Nanobody variants against a Chitinophagaceae response regulator

The target is a response regulator transcription factor from Chitinophagaceae, possibly one domain of it.

Target sequence: MNNTPIRILLADDHDLYLDGLKGLFQTQHTYEVVAEAHNGMELVMLAELYQPQIVLTDLRMPLLSGAHAINTITQANPTCKCLVLTNYENDLSVIEALEAGARGYITKNMPKQELFTALDQISRGYPYFCQATTAKMVRLISRSSYNPFSHKRISKFSHHERILIYLICLEKSNQEIAHTLSLSPRTIENNRARIYKKMCVKTSAGVAIYAIKNNIVSMNDLEEEGGGWNDRMSE

Starting nanobody, numbered sequentially along the chain: QLQLVESGGGLVQAGGSLRLSCTASGSGEAMGWFRQGPGKEREFVASINIATMTIYYVDSVKGRFTISRDNAKNTLYLQMNSLKSEDTAVYYCAALAYEGSQLFPHWGKGTRVTVSS

This is the structural model for those sequences.
Amino acid sequence: MNNTPIRILLADDHDLYLDGLKGLFQTQHTYEVVAEAHNGMELVMLAELYQPQIVLTDLRMPLLSGAHAINTITQANPTCKCLVLTNYENDLSVIEALEAGARGYITKNMPKQELFTALDQISRGYPYFCQATTAKMVRLISRSSYNPFSHKRISKFSHHERILIYLICLEKSNQEIAHTLSLSPRTIENNRARIYKKMCVKTSAGVAIYAIKNNIVSMNDLEEEGGGWNDRMSE
Amino acid sequence: QLQLVESGGGLVQAGGSLRLSCTASGSGEAMGWFRQGPGKEREFVASINIATMTIYYVDSVKGRFTISRDNAKNTLYLQMNSLKSEDTAVYYCAALAYEGSQLFPHWGKGTRVTVSS
């Protein structure tokens, strides 16, 4: 029991990086790499087959995103701990990983000792996020109804869509939303139309009613101030 | 439940060809082939994302194997040319398919391919 290595599945679409991780794991015997995946389909299929204790995965992979793969794996086996190791540090990537069920989110540019610290923490049942990611997570959780530590499925609306829904509820124009999100007004118009279709609504008032009714936004967030969510996301 | 039935395995001489088939009882999000050689771990061979038609191959089979799909028959094919002895394995059809909002993995029973030298 105490001499059994912790079984890890590695997932990344870059073979050289996988080879480097394998080499790193060969320098110790606490963790054993039992399989490698190069895409999200491979990751889900091999996780089902090998039942690893830890999945170490990139978030951006072909065929099926890492977030969808993490969600599928953690729903099927809640004891499997998923750690995201990736180049992406933006707020949307962090929230996407948390919503999918990840227990850790770290960047590839960190020292190898931090990787082993993260693995130790998640194997013990603790979440692990780097300092910058932790601060962003705390701010985002405190300003939304989302609880990333529940065993939720991927929501009907992505985090990006939820931000857009909030801004629509505040009656921001397409130009204002585009400025806030650093996107084109055409992109905002297209995303807005998609949201209206998803909600089966025709107006921004319909969006607001739907969003409050379904706990996508809270009445307190809307009443408190028009710029609260925007200020939080721009930090 | 999605059902996957493989066929087309057999004995073939090195340099020869075989075509594997996998008939599915419905449509998946992604489908592919894995294989497990004697004394080896199961490994990815090829896959196709049904929505985007994106195809991926493991490097060892690129240029020799071709994955394709007949949408009308819900059948996935693996055309294997220029077969080598290291291609000897049990070949498994694999699929990811939604049931409601949940994505589920599915495996076939496998079909044996033996490449004699």

All structures and outcomes here are computed predictions, and none has been tested experimentally.

Trial 1. For this binder, S47K/N49P is predicted to hinder binding. In the starting design, S47 grazes target M41 and L63, while N49 hydrogen-bonds to the backbone of L63. Lysine lies more fully against both target residues, but proline has no side-chain donor and loses the bond. That loss may explain the result, although the two mutations cannot be judged separately. The start remains the running best.

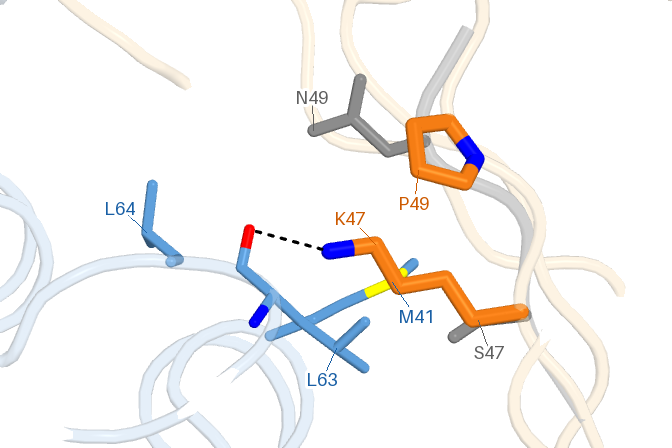
S47K/N49P near target M41, L63 and L64, with old side chains gray, new ones orange and target residues blue. Dashes in these pictures mark polar contacts in a single prediction; a bond that most other predictions lack is treated as absent in the text.

Trial 2. With mutant G32R, predicted binding is greatly diminished. Binder G32 lightly touches target M41, and with arginine there the binder has no reliable placement. A site occupied by glycine probably lacks room for a long, charged side chain. G32 stays.

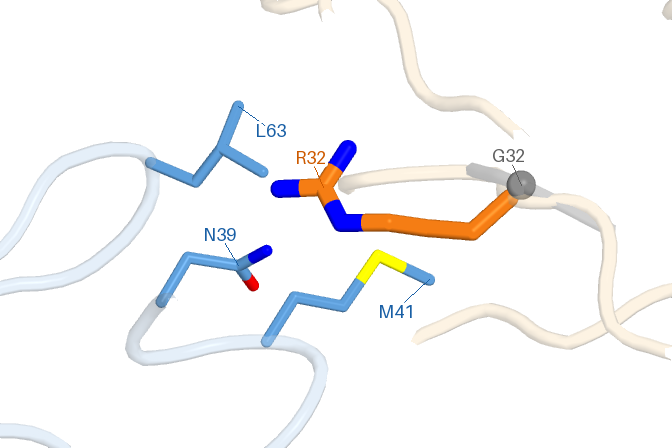
G32R overlaid on the earlier pose, with target N39, M41 and L63.

Trial 3. Against the running best, the L96F variant loses heavily on predicted affinity. Binder L96 nestles against target M41, V44 and M45, a hydrophobic patch on a helix, whereas the variant cannot be positioned with confidence. Phenylalanine is also hydrophobic, so the likely problem is the size and shape of its rigid ring. Leucine is kept.

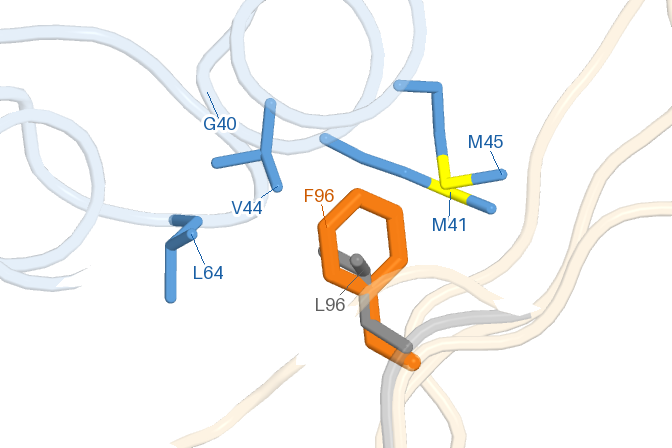
L96F overlaid on the earlier pose, with target M41, V44, M45 and L64.

Trial 4. M31P is predicted to hinder binding severely. Binder M31 only brushes target M41, yet the mutant has no dependable bound arrangement. So small a contact hardly explains this; proline may instead distort the local backbone. The mutation is dropped.

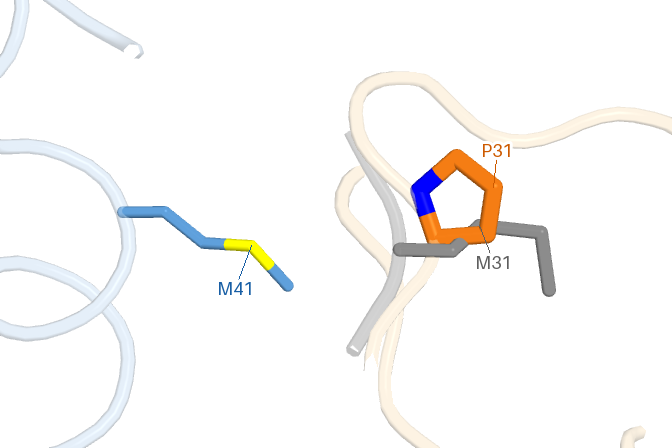
M31P beside target M41.

Trial 5. With mutant F104R, modelled binding is enhanced. Binder F104 has no consistent target contact, while arginine just reaches target A76 and the binder shifts position. The contacts do not explain the gain, though a charged side chain may suit a spot with so little to pack against. F104R joins the running best.

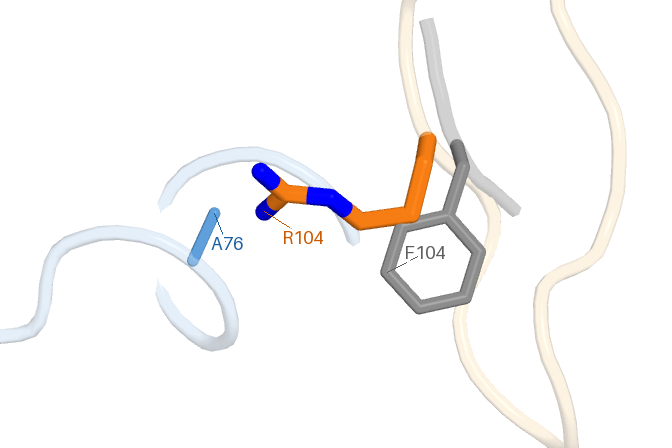
F104R beside target A76.

Trial 6. Against the running best, the A94Y variant loses by a wide margin on computed affinity. The methyl group of binder A94 rests on target M45, and with tyrosine no convincing complex forms. The space is probably too tight for a ring, and alanine stays.

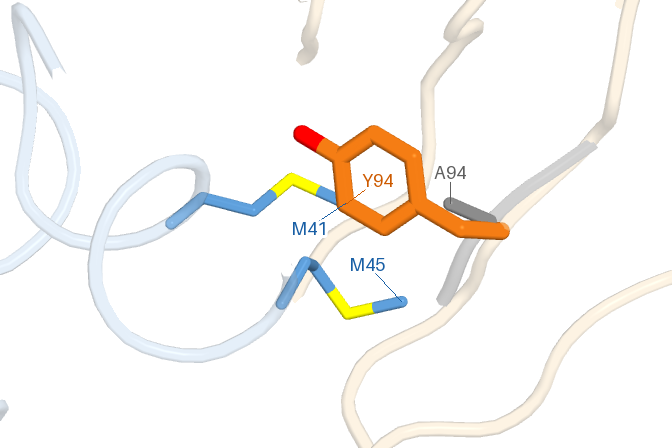
A94Y overlaid on the earlier pose, with target M41 and M45.

Trial 7. For this binder, Q102T/P105Y is expected to hinder binding greatly. Binder Q102 skims target Q75, and P105 sits against target M45 and E48. The variant's placement is too uncertain to read new contacts. Replacing a compact, rigid proline beside M45 is a plausible cause, but threonine may contribute. Neither mutation is kept.

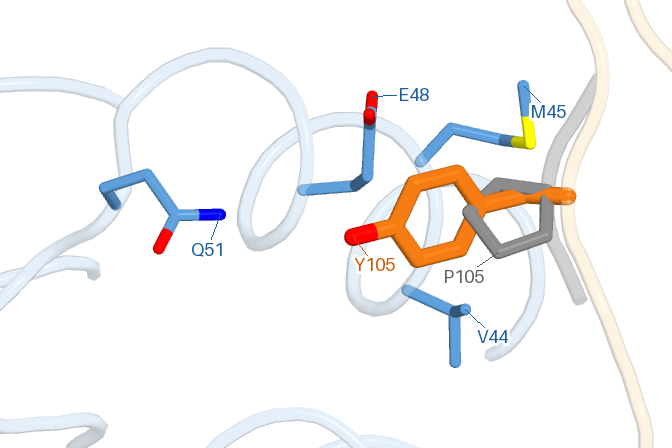
P105Y overlaid on the earlier pose, with target V44, M45, E48 and Q51.

Trial 8. With mutant N49M/L103Y, predicted binding is diminished. Methionine still touches target L63 but cannot make asparagine's hydrogen bond to its backbone. Tyrosine keeps leucine's contacts with target L64 and H68, adds T72, and bonds to the backbone of H159, a residue methionine also meets. However, the binder shifts, losing its E41 bond to target Y50 and its A94 contact with target M45. The additions apparently fail to repay these losses, and the pair is dropped.

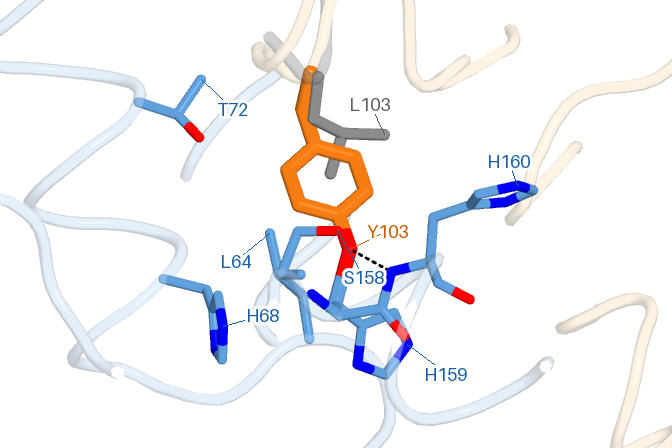
L103Y with target L64, H68, T72 and H159.

Trial 9. Against the running best, the Y98F variant roughly ties on predicted affinity. Binder Y98 grazes target H68; without the hydroxyl, the ring settles against target H160, L183 and T187. Binder E29 also gains contacts with the last two, including a hydrogen bond to T187. Meanwhile, binder Y56 leaves target P62 and L63, and binder W107 leaves target L49. Gains and losses seem to cancel, and Y98 stays.

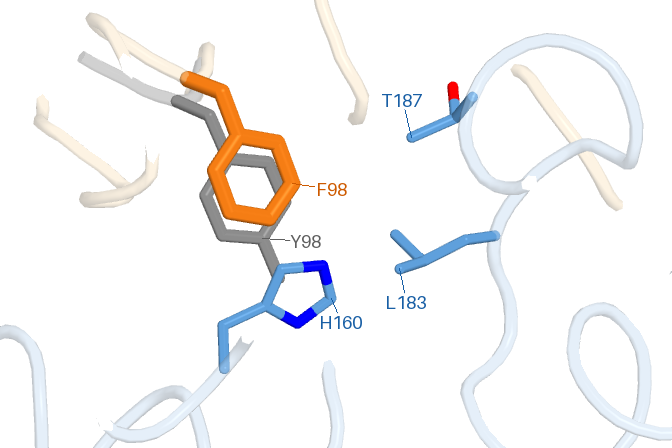
Y98F with target H160, L183 and T187.

Trial 10. S47M is predicted to hinder binding strongly. Where serine lightly touches target M41 and L63, methionine presses on M41, as binder N49 now does too. Binder Y56 loses target P62, however, and binder A94 loses target M45. Extra bulk may push these neighbours off the surface, which would also fit the lysine in trial 1. Serine is retained.

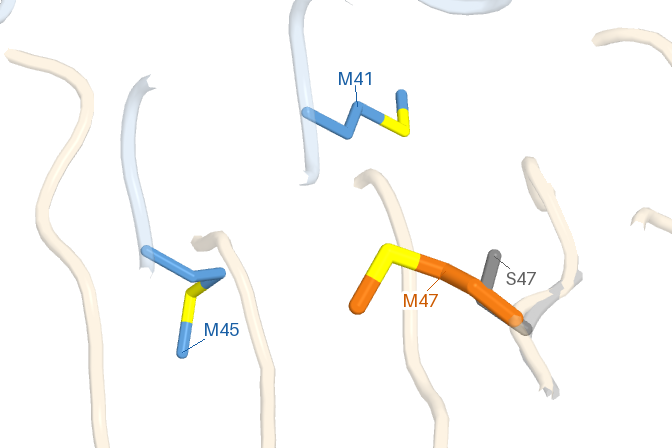
S47M with target M41 and M45.

Trial 11. With mutant T54E, computed binding is enhanced. Threonine contacts only target L63, while the longer glutamate lies against P62 as well and hydrogen-bonds to the L63 backbone. Loops often leave backbone groups free for such partners. This hold seems to outweigh the loss of binder R42's backbone bond to target Y50 and binder W107's contact with target L49. T54E is carried forward with F104R.

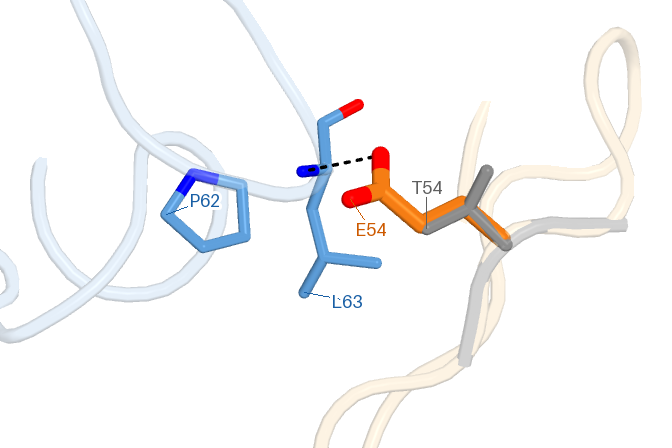
T54E with target P62 and L63.

Trial 12. Against the updated running best, the A94Y variant again loses heavily on predicted affinity. This time tyrosine can be seen touching target M41 as well as alanine's partner, M45, but binder L96 loses target V44 and M45. That supports the idea that the ring crowds out its neighbour's packing. A94 stays.

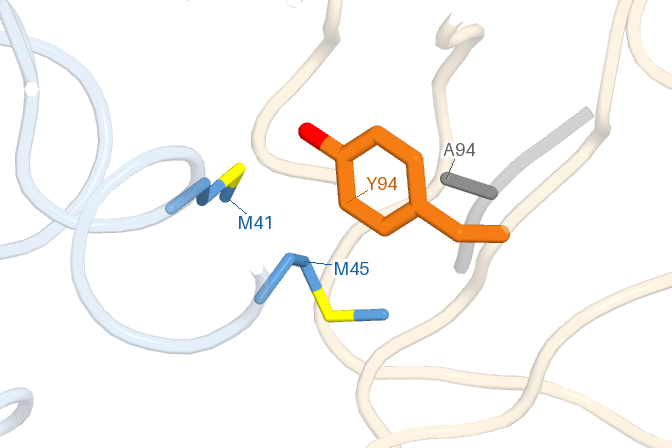
A94Y with target M41 and M45.

Trial 13. For this binder, E54S/L103R is predicted to hinder binding severely. Serine gives up all of glutamate's contacts with target P62 and L63. Arginine keeps leucine's contact with target L64 and adds a hydrogen bond to T72. The binder moves, and its R42 regains the bond to target Y50, but its A30 and N49 no longer rest on target M41 and L63, respectively. A loosened hold on the loop is a reasonable explanation, though neither mutation is tested alone. Both are dropped.

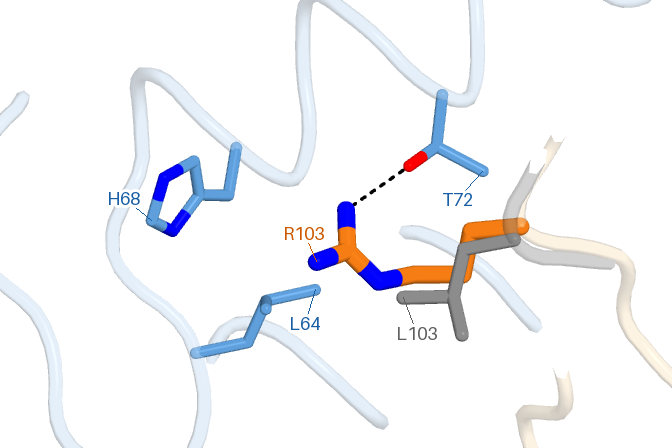
L103R with target L64, H68 and T72.

Trial 14. With mutant G28T/A30I, predicted binding is enhanced. Binder position 28 has no lasting target contact before or after. At position 30, alanine reaches only target M41, whereas isoleucine spans M41 and L64. Binder P105 also gains target V44, while binder L96 loses target M45. Wider hydrophobic coverage may account for the gain, but an effect of threonine on the binder's loop cannot be excluded. Both mutations are kept.

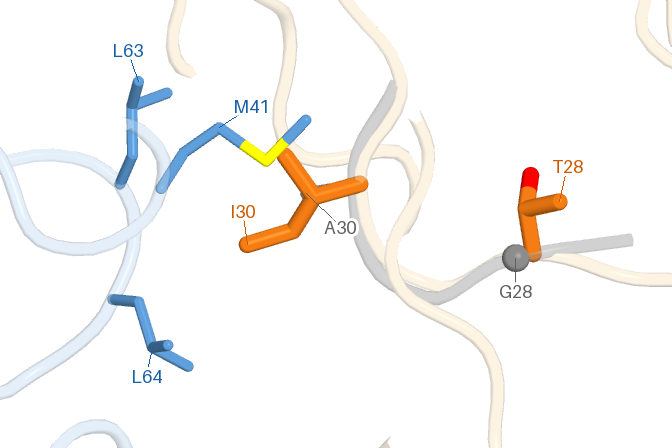
G28T/A30I with target M41, L63 and L64.

Trial 15. Against the running best, the A94F variant loses greatly on modelled affinity. Alanine sits against target M45, while phenylalanine leaves the binder without a trustworthy placement. Since this ring has no hydroxyl, bulk is the likely problem shared with tyrosine. The mutation is dropped.

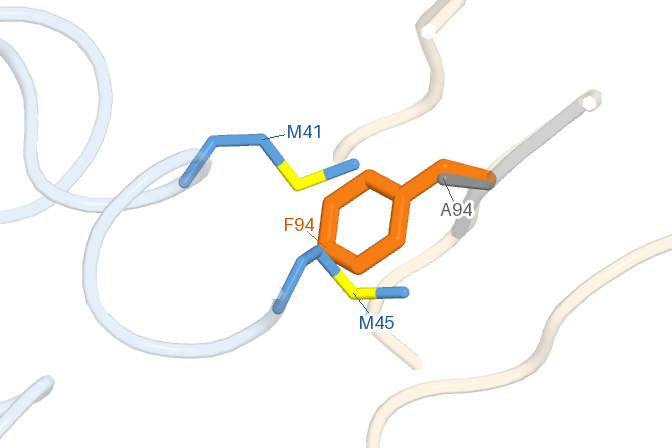
A94F overlaid on the earlier pose, with target M41 and M45.

The overall best design carries G28T/A30I/T54E/F104R. It is predicted to bind far better than the start, and its interface is modelled with confidence.

Final sequence: QLQLVESGGGLVQAGGSLRLSCTASGSTEIMGWFRQGPGKEREFVASINIATMEIYYVDSVKGRFTISRDNAKNTLYLQMNSLKSEDTAVYYCAALAYEGSQLRPHWGKGTRVTVSS

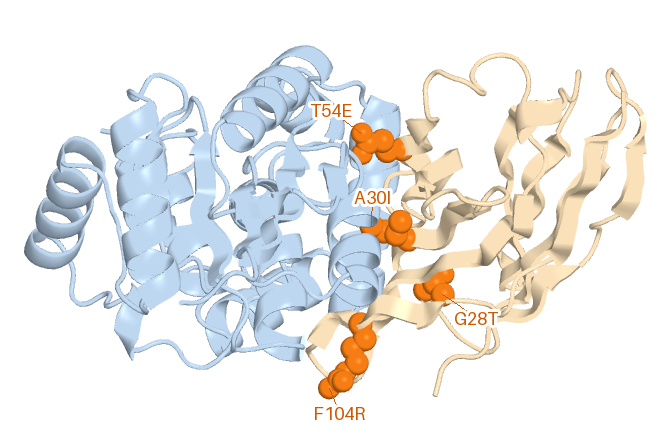
The final complex, with the target pale blue, the binder pale orange and the side chains of G28T/A30I/T54E/F104R as orange spheres.

The predictions favor a closely fitted hydrophobic surface over target M41, V44, M45 and L46, supplied by binder I30, F34, A94, L96, P105 and W107. At the target's P62 to L64 loop, they favor polar side chains that can bond to the L63 backbone, here binder N49 and E54, surrounded by aromatic F44 and Y56 and aliphatic I30 and L103. They also prefer arginine to phenylalanine at binder position 104, for reasons the contacts leave open.

The predictions disfavor extra bulk at binder G32, S47 and A94, phenylalanine at 96 and proline at 31. Replacing binder N49, E54, L103 or P105 also looks risky, though much of that evidence comes from paired mutations. Above all, they favor adding contacts without crowding the small residues that face target M41 and M45.